The target was the bacterial ATP synthase subunit delta.

Target sequence: MLKGTALAKRVVKVLLNKLEGNTTEQVKFLEFLKILSELYRKNKPFRDLVLNEEIPLEDKEKFFEDFVQRLDLENKQLAKELLVFLTKNHGFKYLSLVIRAYQYELENVLGTVKAEIESASELPQEIKDNLVKVLERKLGKKVETTFAVNPELIGGFVVKTTSFVVDASVKNLLKELAMKI

Starting minibinder: WNFRFFSSSLREFAARFRLLKVKYTKKGGERKVRYVFEVDGKLYLYERGKPKVEISEEELEKILKE

Computed backbone of the complex, before any changes:
Amino acid sequence: MLKGTALAKRVVKVLLNKLEGNTTEQVKFLEFLKILSELYRKNKPFRDLVLNEEIPLEDKEKFFEDFVQRLDLENKQLAKELLVFLTKNHGFKYLSLVIRAYQYELENVLGTVKAEIESASELPQEIKDNLVKVLERKLGKKVETTFAVNPELIGGFVVKTTSFVVDASVKNLLKELAMKI
Amino acid sequence: WNFRFFSSSLREFAARFRLLKVKYTKKGGERKVRYVFEVDGKLYLYERGKPKVEISEEELEKILKE
Repeated sequence: MLKGTALAKRVVKVLLNKLEGNTTEQVKFLEFLKILSELYRKNKPFRDLVLNEEIPLEDKEKFFEDFVQRLDLENKQLAKELLVFLTKNHGFKYLSLVIRAYQYELENVLGTVKAEIESASELPQEIKDNLVKVLERKLGKKVETTFAVNPELIGGFVVKTTSFVVDASVKNLLKELAMKI
Repeated sequence: WNFRFFSSSLREFAARFRLLKVKYTKKGGERKVRYVFEVDGKLYLYERGKPKVEISEEELEKILKE
């Protein structure tokens, strides 16, 4: 059985990864988690269904399918898999923790990405502006940049972001710039 | 306000579905699982091993008294 923090981290990671590139659906899944939390707190028949280990999973899944089919979610299979996971791992009692962790990470995904760009020599302003545009297009978010010179680089650029490190090769960045020029 | 509209839409869909009763019994090694739910004003009964069927309010009343 997973601890509450570990369960929450796993759920958040899986959901945001499976829904990567679909911000609308990621936001809808935050609301789905809130609906599940309310259902668990306020509906005794639902608690009776998901908490009773004597009820076969197959019978629980029939209900989950009926419930999920009515929801305005694109990824209904993922919604059903989440319900099964919470049932198997006794995770419904941790939904408030899951929701807070999900919202925190979703706000990071939706927020402005901060990027440090290191180059071997000072870049012309036109190149800096184009790099920002390329990064924003590639990441799908606004990017706040800081430019630094690192003479130890032979050539090219190193891009570091607050969420994950994107190391773009000289070839890829030059290709993107050539297409704009 | 766009977030408000999205939130209402998903909750509105969820509100059209209500789980009303769950009953589990085990006699002589046989498991009986039953649940009743409402969808868009219609009542449905699920029983293990049988197709889901629509039921009347009178049938619901009997089930709720069990």

All structures and effects on binding reported here were computed, and none was measured in an experiment.

## Candidate 1: S8I

Against the starting design, the first incumbent, S8I lost on predicted affinity. Neither serine nor isoleucine made steady contact with the target from this position in the binder's helix. The binder's R11 lost its salt bridge to target E38, but the contacts did not show why. The mutation was dropped.

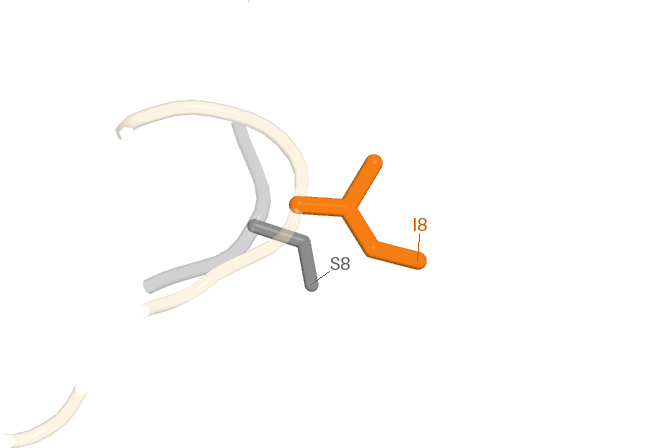
S8I, with the old binder laid onto the new pose, the old side chain gray and the new one orange; target residues, blue in close-ups, are too distant to be drawn. Each close-up shows one of several predicted models, with close polar atoms joined by dashes; a bond that most other predictions lack is treated as absent in the text.

## Candidate 2: R11I/F37Y

Introducing R11I/F37Y compromised predicted affinity. The binder's helical R11 had formed salt bridges with target E31 and E38, whereas isoleucine only grazed E31 and I35. On the binder's second strand, Y37 kept phenylalanine's packing against target D66 and added a hydrogen bond to it, while Y35 lost its own bond to D66. Removing a positive charge between acidic residues was the likelier cost, though it was not tested alone. Neither mutation was kept.

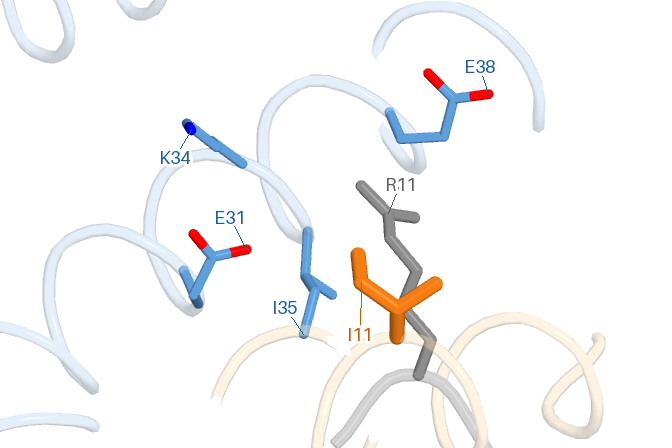
R11I beside target E31, K34, I35 and E38.

## Candidate 3: Y24K/Y46Q

With Y24K/Y46Q, computed affinity fell steeply. Y24, on the binder's first strand, had rested against target E54 and I55. Y46, on the third, had lain against target D59 and K62 and hydrogen-bonded to D59. The variant could not be placed reliably on the target, so its contacts were unknown. Trading both broad rings for flexible polar chains may have removed too much packing surface. The incumbent stayed.

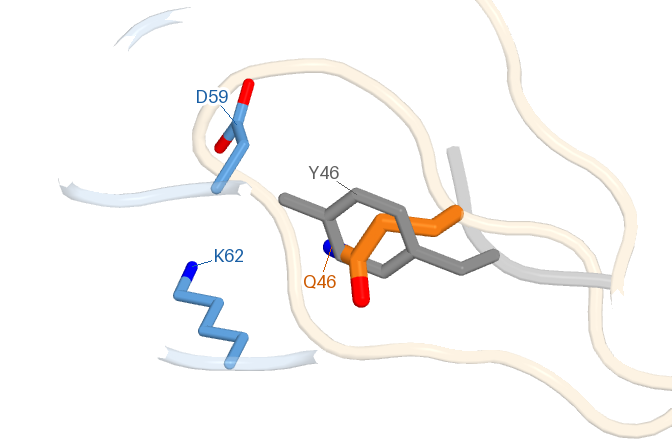
Y46Q near target D59 and K62.

## Candidate 4: F17Y/D40Q

Judged against the incumbent, the modelled hold of F17Y/D40Q was much looser. F17, on the binder's first strand, had packed against target F63, D66 and F67. Tyrosine kept the aromatic contacts, reached target R70 and hydrogen-bonded to D66, while the binder's Y35 lost its bonds to D66 and the K62 backbone. In a binder loop, D40Q gave up a faint contact with R70. Either a hydroxyl in an aromatic patch or the loss of an acid near arginine could have hurt. Both were discarded.

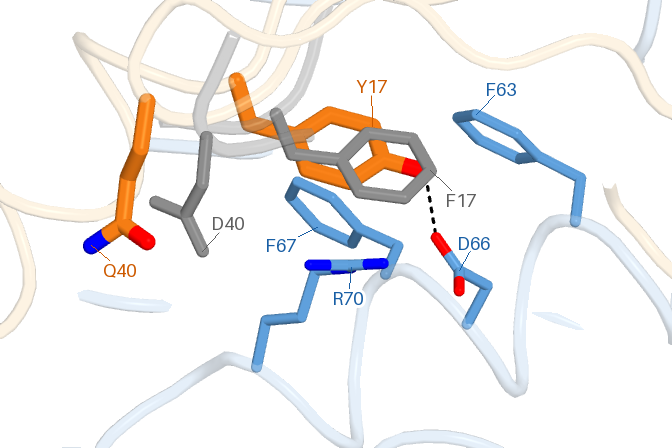
F17Y and D40Q with target F63, D66, F67 and R70.

## Candidate 5: R48M

R48M was predicted to be a far worse binder than the incumbent. From a binder loop, arginine had packed against target P56 and D59 and formed a salt bridge with D59. Methionine, long but uncharged, only brushed them, and the binder's Y35 again lost its bonds to target K62 and D66. This single mutation suggested that a positive charge facing D59 mattered. R48 was retained.

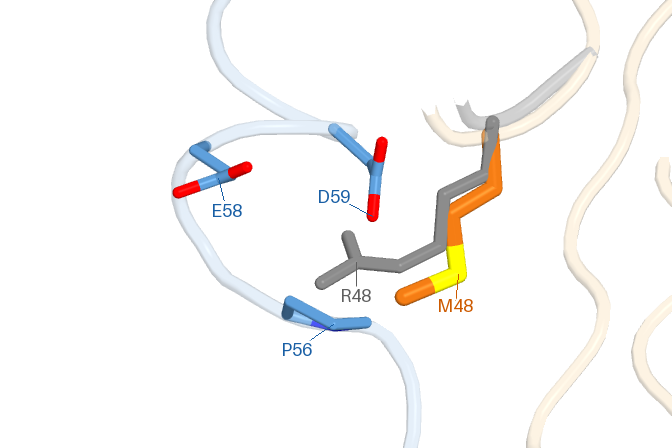
R48M near target P56, E58 and D59.

## Candidate 6: L10Y/Y46F

L10Y/Y46F lost to the incumbent on computed affinity. The binder's helical L10 had nestled among target E31, F32, I35 and the L71 to L73 loop. Tyrosine instead met I35, E38, L39 and K42 in a shifted pose, and the binder's R11 lost its salt bridges. F46, lacking the hydroxyl, kept target K62 but lost D59. The ring at position 10 may have been too bulky for leucine's site, but the lost hydrogen bond could also have contributed. Neither went forward.

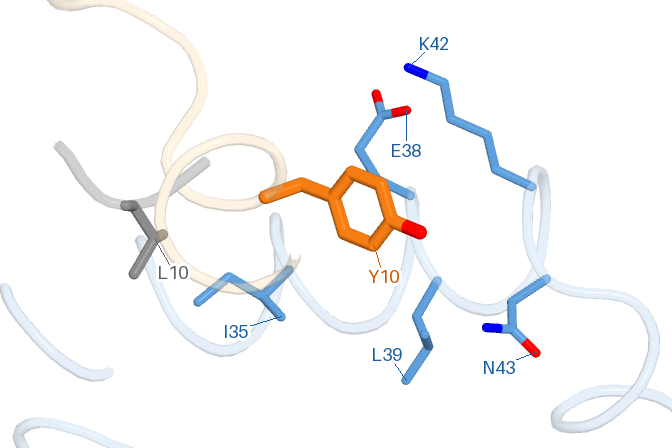
L10Y with target I35, E38, L39, K42 and N43, the old binder laid onto the new pose.

## Candidate 7: E12S/V53K

Introducing E12S/V53K left predicted affinity about the same. Position 12 in the binder's helix and position 53 in a loop had no steady target contact before or after. That probably explained why the added net positive charge made little difference. The incumbent was unchanged.

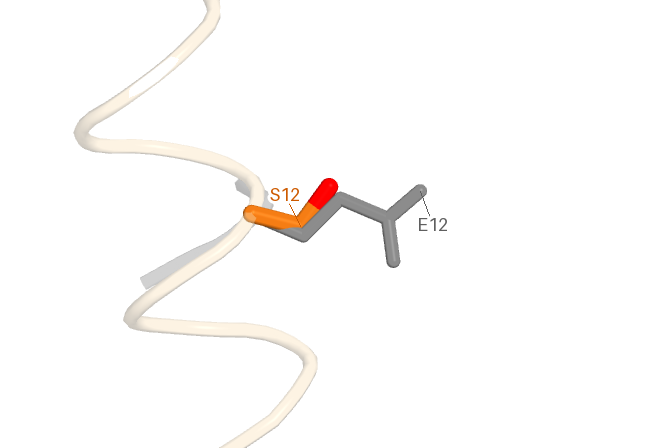
E12S, with no target residue close enough to be drawn.

## Candidate 8: A14N/R48V

Where A14N/R48V was made, modelled affinity dropped sharply. No dependable pose emerged, leaving only the old contacts as a guide. The binder's helical A14 had sat against target I35, a nonpolar neighbour probably ill suited to asparagine. Valine could not reproduce R48's salt bridge to target D59, and R48M had already shown that replacing this arginine could be costly by itself. The pair was rejected.

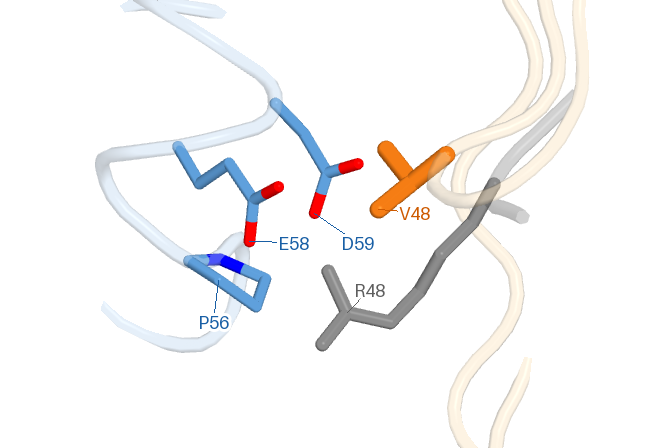
R48V near target P56, E58 and D59, the variant laid onto the earlier design's pose.

## Candidate 9: F17Y/V33L

The predicted grip of F17Y/V33L was looser than the incumbent's. This time the binder's Y17 packed only against target F67, giving up F63 and D66. On the second strand, the larger L33 kept target D59 but exchanged I55 for L49. Tyrosine at 17 had now appeared in two losing candidates, hinting that its hydroxyl was unwelcome, although it was never tested alone. Both mutations were dropped.

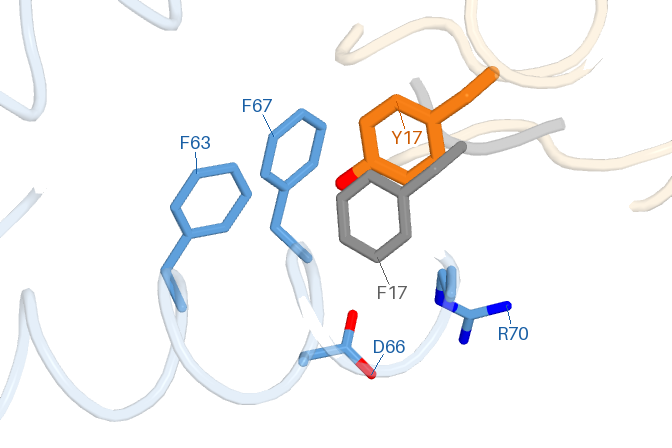
F17Y among target F63, D66, F67 and R70.

## Candidate 10: A14K/Y24H

A14K/Y24H was expected to bind far worse than the incumbent, despite new polar contacts. The binder's K14 traded alanine's packing on target I35 for a salt bridge to E38. H24 kept tyrosine's contacts with target E54 and I55 and hydrogen-bonded to the E54 backbone. Meanwhile, the binder's S7 and L10 left target E31, and L10 also left F32. Lysine may have disturbed the seating of the helix, but the mutations could not be separated. Neither was kept.

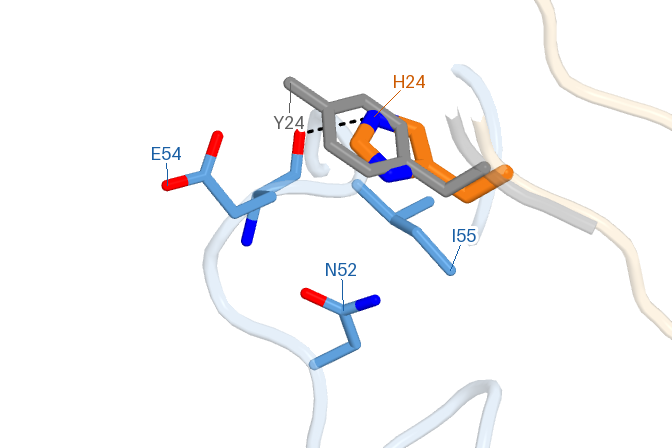
Y24H beside target N52, E54 and I55.

## Candidate 11: K52I

K52I beat the incumbent on predicted affinity. In a binder loop, lysine's salt bridge to target D66 gave way to isoleucine packing against the same residue. The binder's F13, F17 and Y44 gained contacts with target F67, L39 and R70 respectively, while L10 lost F32 and I35, and F17 lost D66. Water competes for exposed charges, so the salt bridge may have been worth less than the rearranged packing. This variant became the incumbent.

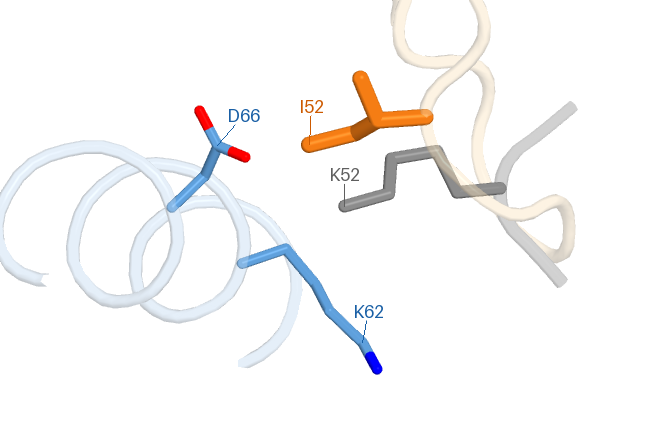
K52I next to target K62 and D66.

## Candidate 12: S8I/F37W

Added to the K52I design, S8I/F37W improved computed affinity. The binder's I8 again made no steady contact. F37 had by now only skimmed target D66 and R70, whereas tryptophan packed against F63 and D66 and hydrogen-bonded to D66. The neighbouring binder residue Y35 gained contacts with target L49 and D59 but lost its bond to the F63 backbone. The larger ring, with its NH donor, was the probable source of the gain, since S8I alone had lost on the earlier background. Both were carried forward.

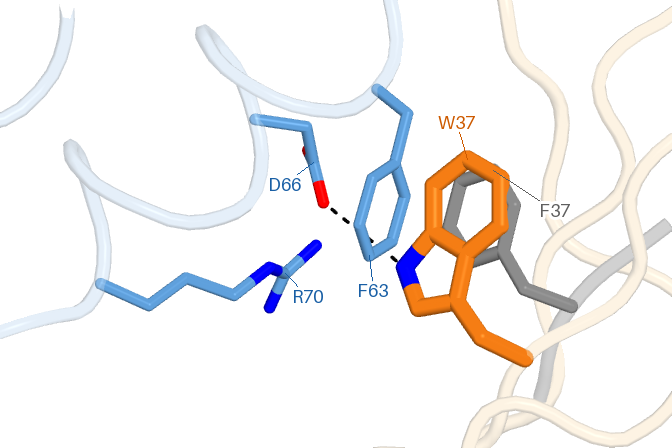
F37W against target F63, D66 and R70.

## Candidate 13: R48H

With R48H, predicted affinity fell far below the new incumbent's. The binder's histidine still packed against target D59 and hydrogen-bonded to it, but the salt bridge was gone. Histidine is shorter than arginine and mostly neutral at physiological pH. Together with the methionine and valine variants, this suggested that D59 called for a charged partner here. Arginine stayed.

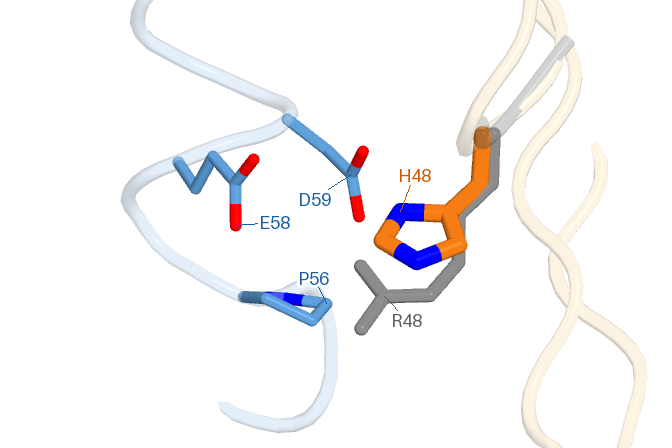
R48H near target P56, E58 and D59.

## Candidate 14: K21I/Y35I

Compared with the incumbent, K21I/Y35I had a firmer modelled hold. Position 21, on the binder's first strand, only brushed target P45 as either residue. On the second strand, Y35 had packed against target L49, D59 and F63 and hydrogen-bonded to the backbone of D59 and K60, while isoleucine kept only F63. Elsewhere, the binder's W1 reached target L110 and S9 reached D72. The local contacts did not explain the gain, though β-branched isoleucine generally suits strands. Both mutations joined the incumbent.

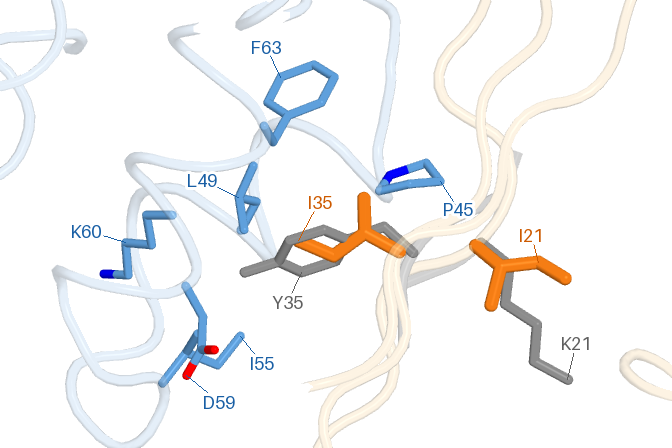
Y35I and K21I with target P45, L49, I55, D59, K60 and F63.

## Candidate 15: R18K/L19A

R18K/L19A was predicted to be a much poorer binder than the incumbent. On the binder's first strand, position 18 kept only a marginal contact with target N43. L19 had packed against target P45, F46, L49 and F63 and made a backbone hydrogen bond to N43, and alanine retained none of this. The binder's W1, F3 and F6 also lost contacts. Emptying the hydrophobic site probably outweighed the conservative change at 18. The pair was discarded.

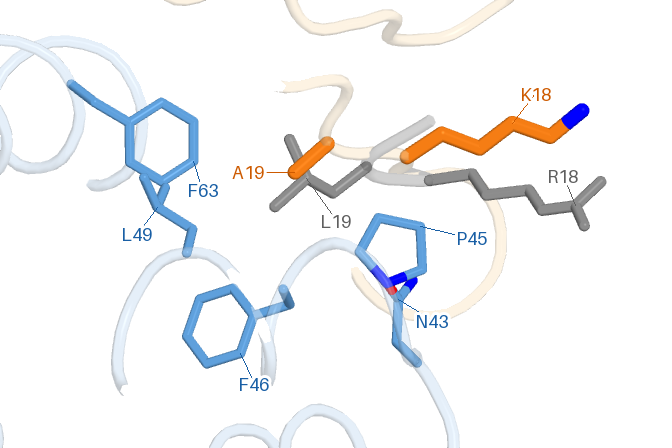
L19A and R18K with target N43, P45, F46, L49 and F63.

## Candidate 16: F3I/F17W

F3I/F17W roughly tied with the incumbent on computed affinity. In the binder's helix, I3 lost phenylalanine's contact with target V27, while W17 preserved the strand's packing against target L39, F63 and F67. The binder's L10 and F13 gained target I35 as W1, F6 and S7 lost contacts. Position 17 seemed to accept a larger ring, although opposing effects may have cancelled. Neither mutation was adopted.

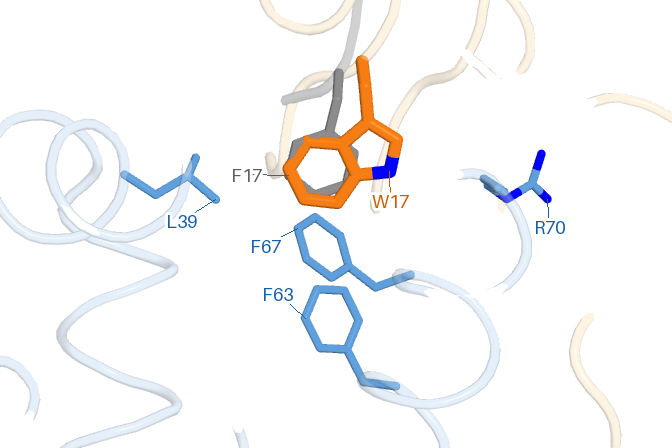
F17W among target L39, F63, F67 and R70.

## The resulting design

The best design was candidate 14, carrying S8I/K21I/Y35I/F37W/K52I. It was predicted to bind far better than the start, with a confidently modelled interface.

Final sequence: WNFRFFSISLREFAARFRLLIVKYTKKGGERKVRIVWEVDGKLYLYERGKPIVEISEEELEKILKE

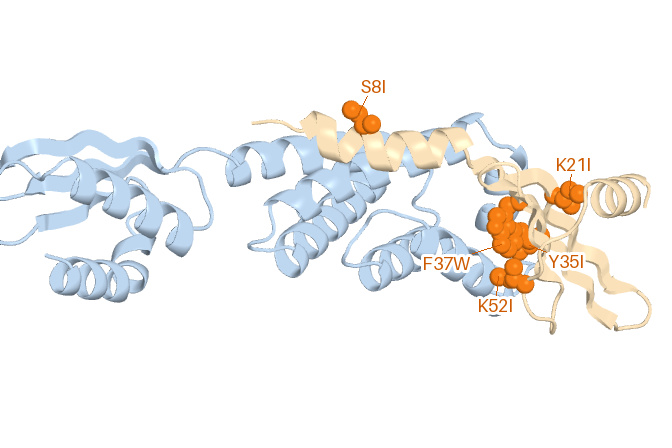
The whole final complex, with the target pale blue, the binder pale orange and the side chains that differ from the start as orange spheres.

## What this target wants

The predictions favored a hydrophobic core on the binder: leucine at 19 against target P45, F46, L49 and F63, and phenylalanine, or perhaps tryptophan, at 17 against L39, F63 and F67. In the helix, they favored leucine at 10 beside the target's L71 to L73 loop and a small residue at 14 against I35. Near target F63 and D66, the preferred binder had isoleucine at 35 and 52 and tryptophan at 37.

Charge was favored at particular sites. The clearest was binder R48 facing target D59, followed by R11 between E31 and E38. Tyrosines at binder positions 24 and 46 also looked worth keeping, although they, like most of these residues, were changed only in pairs.

The predictions argued against neutralizing those arginines, shrinking L19, placing tyrosine at 10 or 17, or putting a larger polar residue at 14. Extra polar contacts were no guarantee: several losing candidates gained a hydrogen bond or salt bridge, while K52I gave up a salt bridge and improved predicted affinity.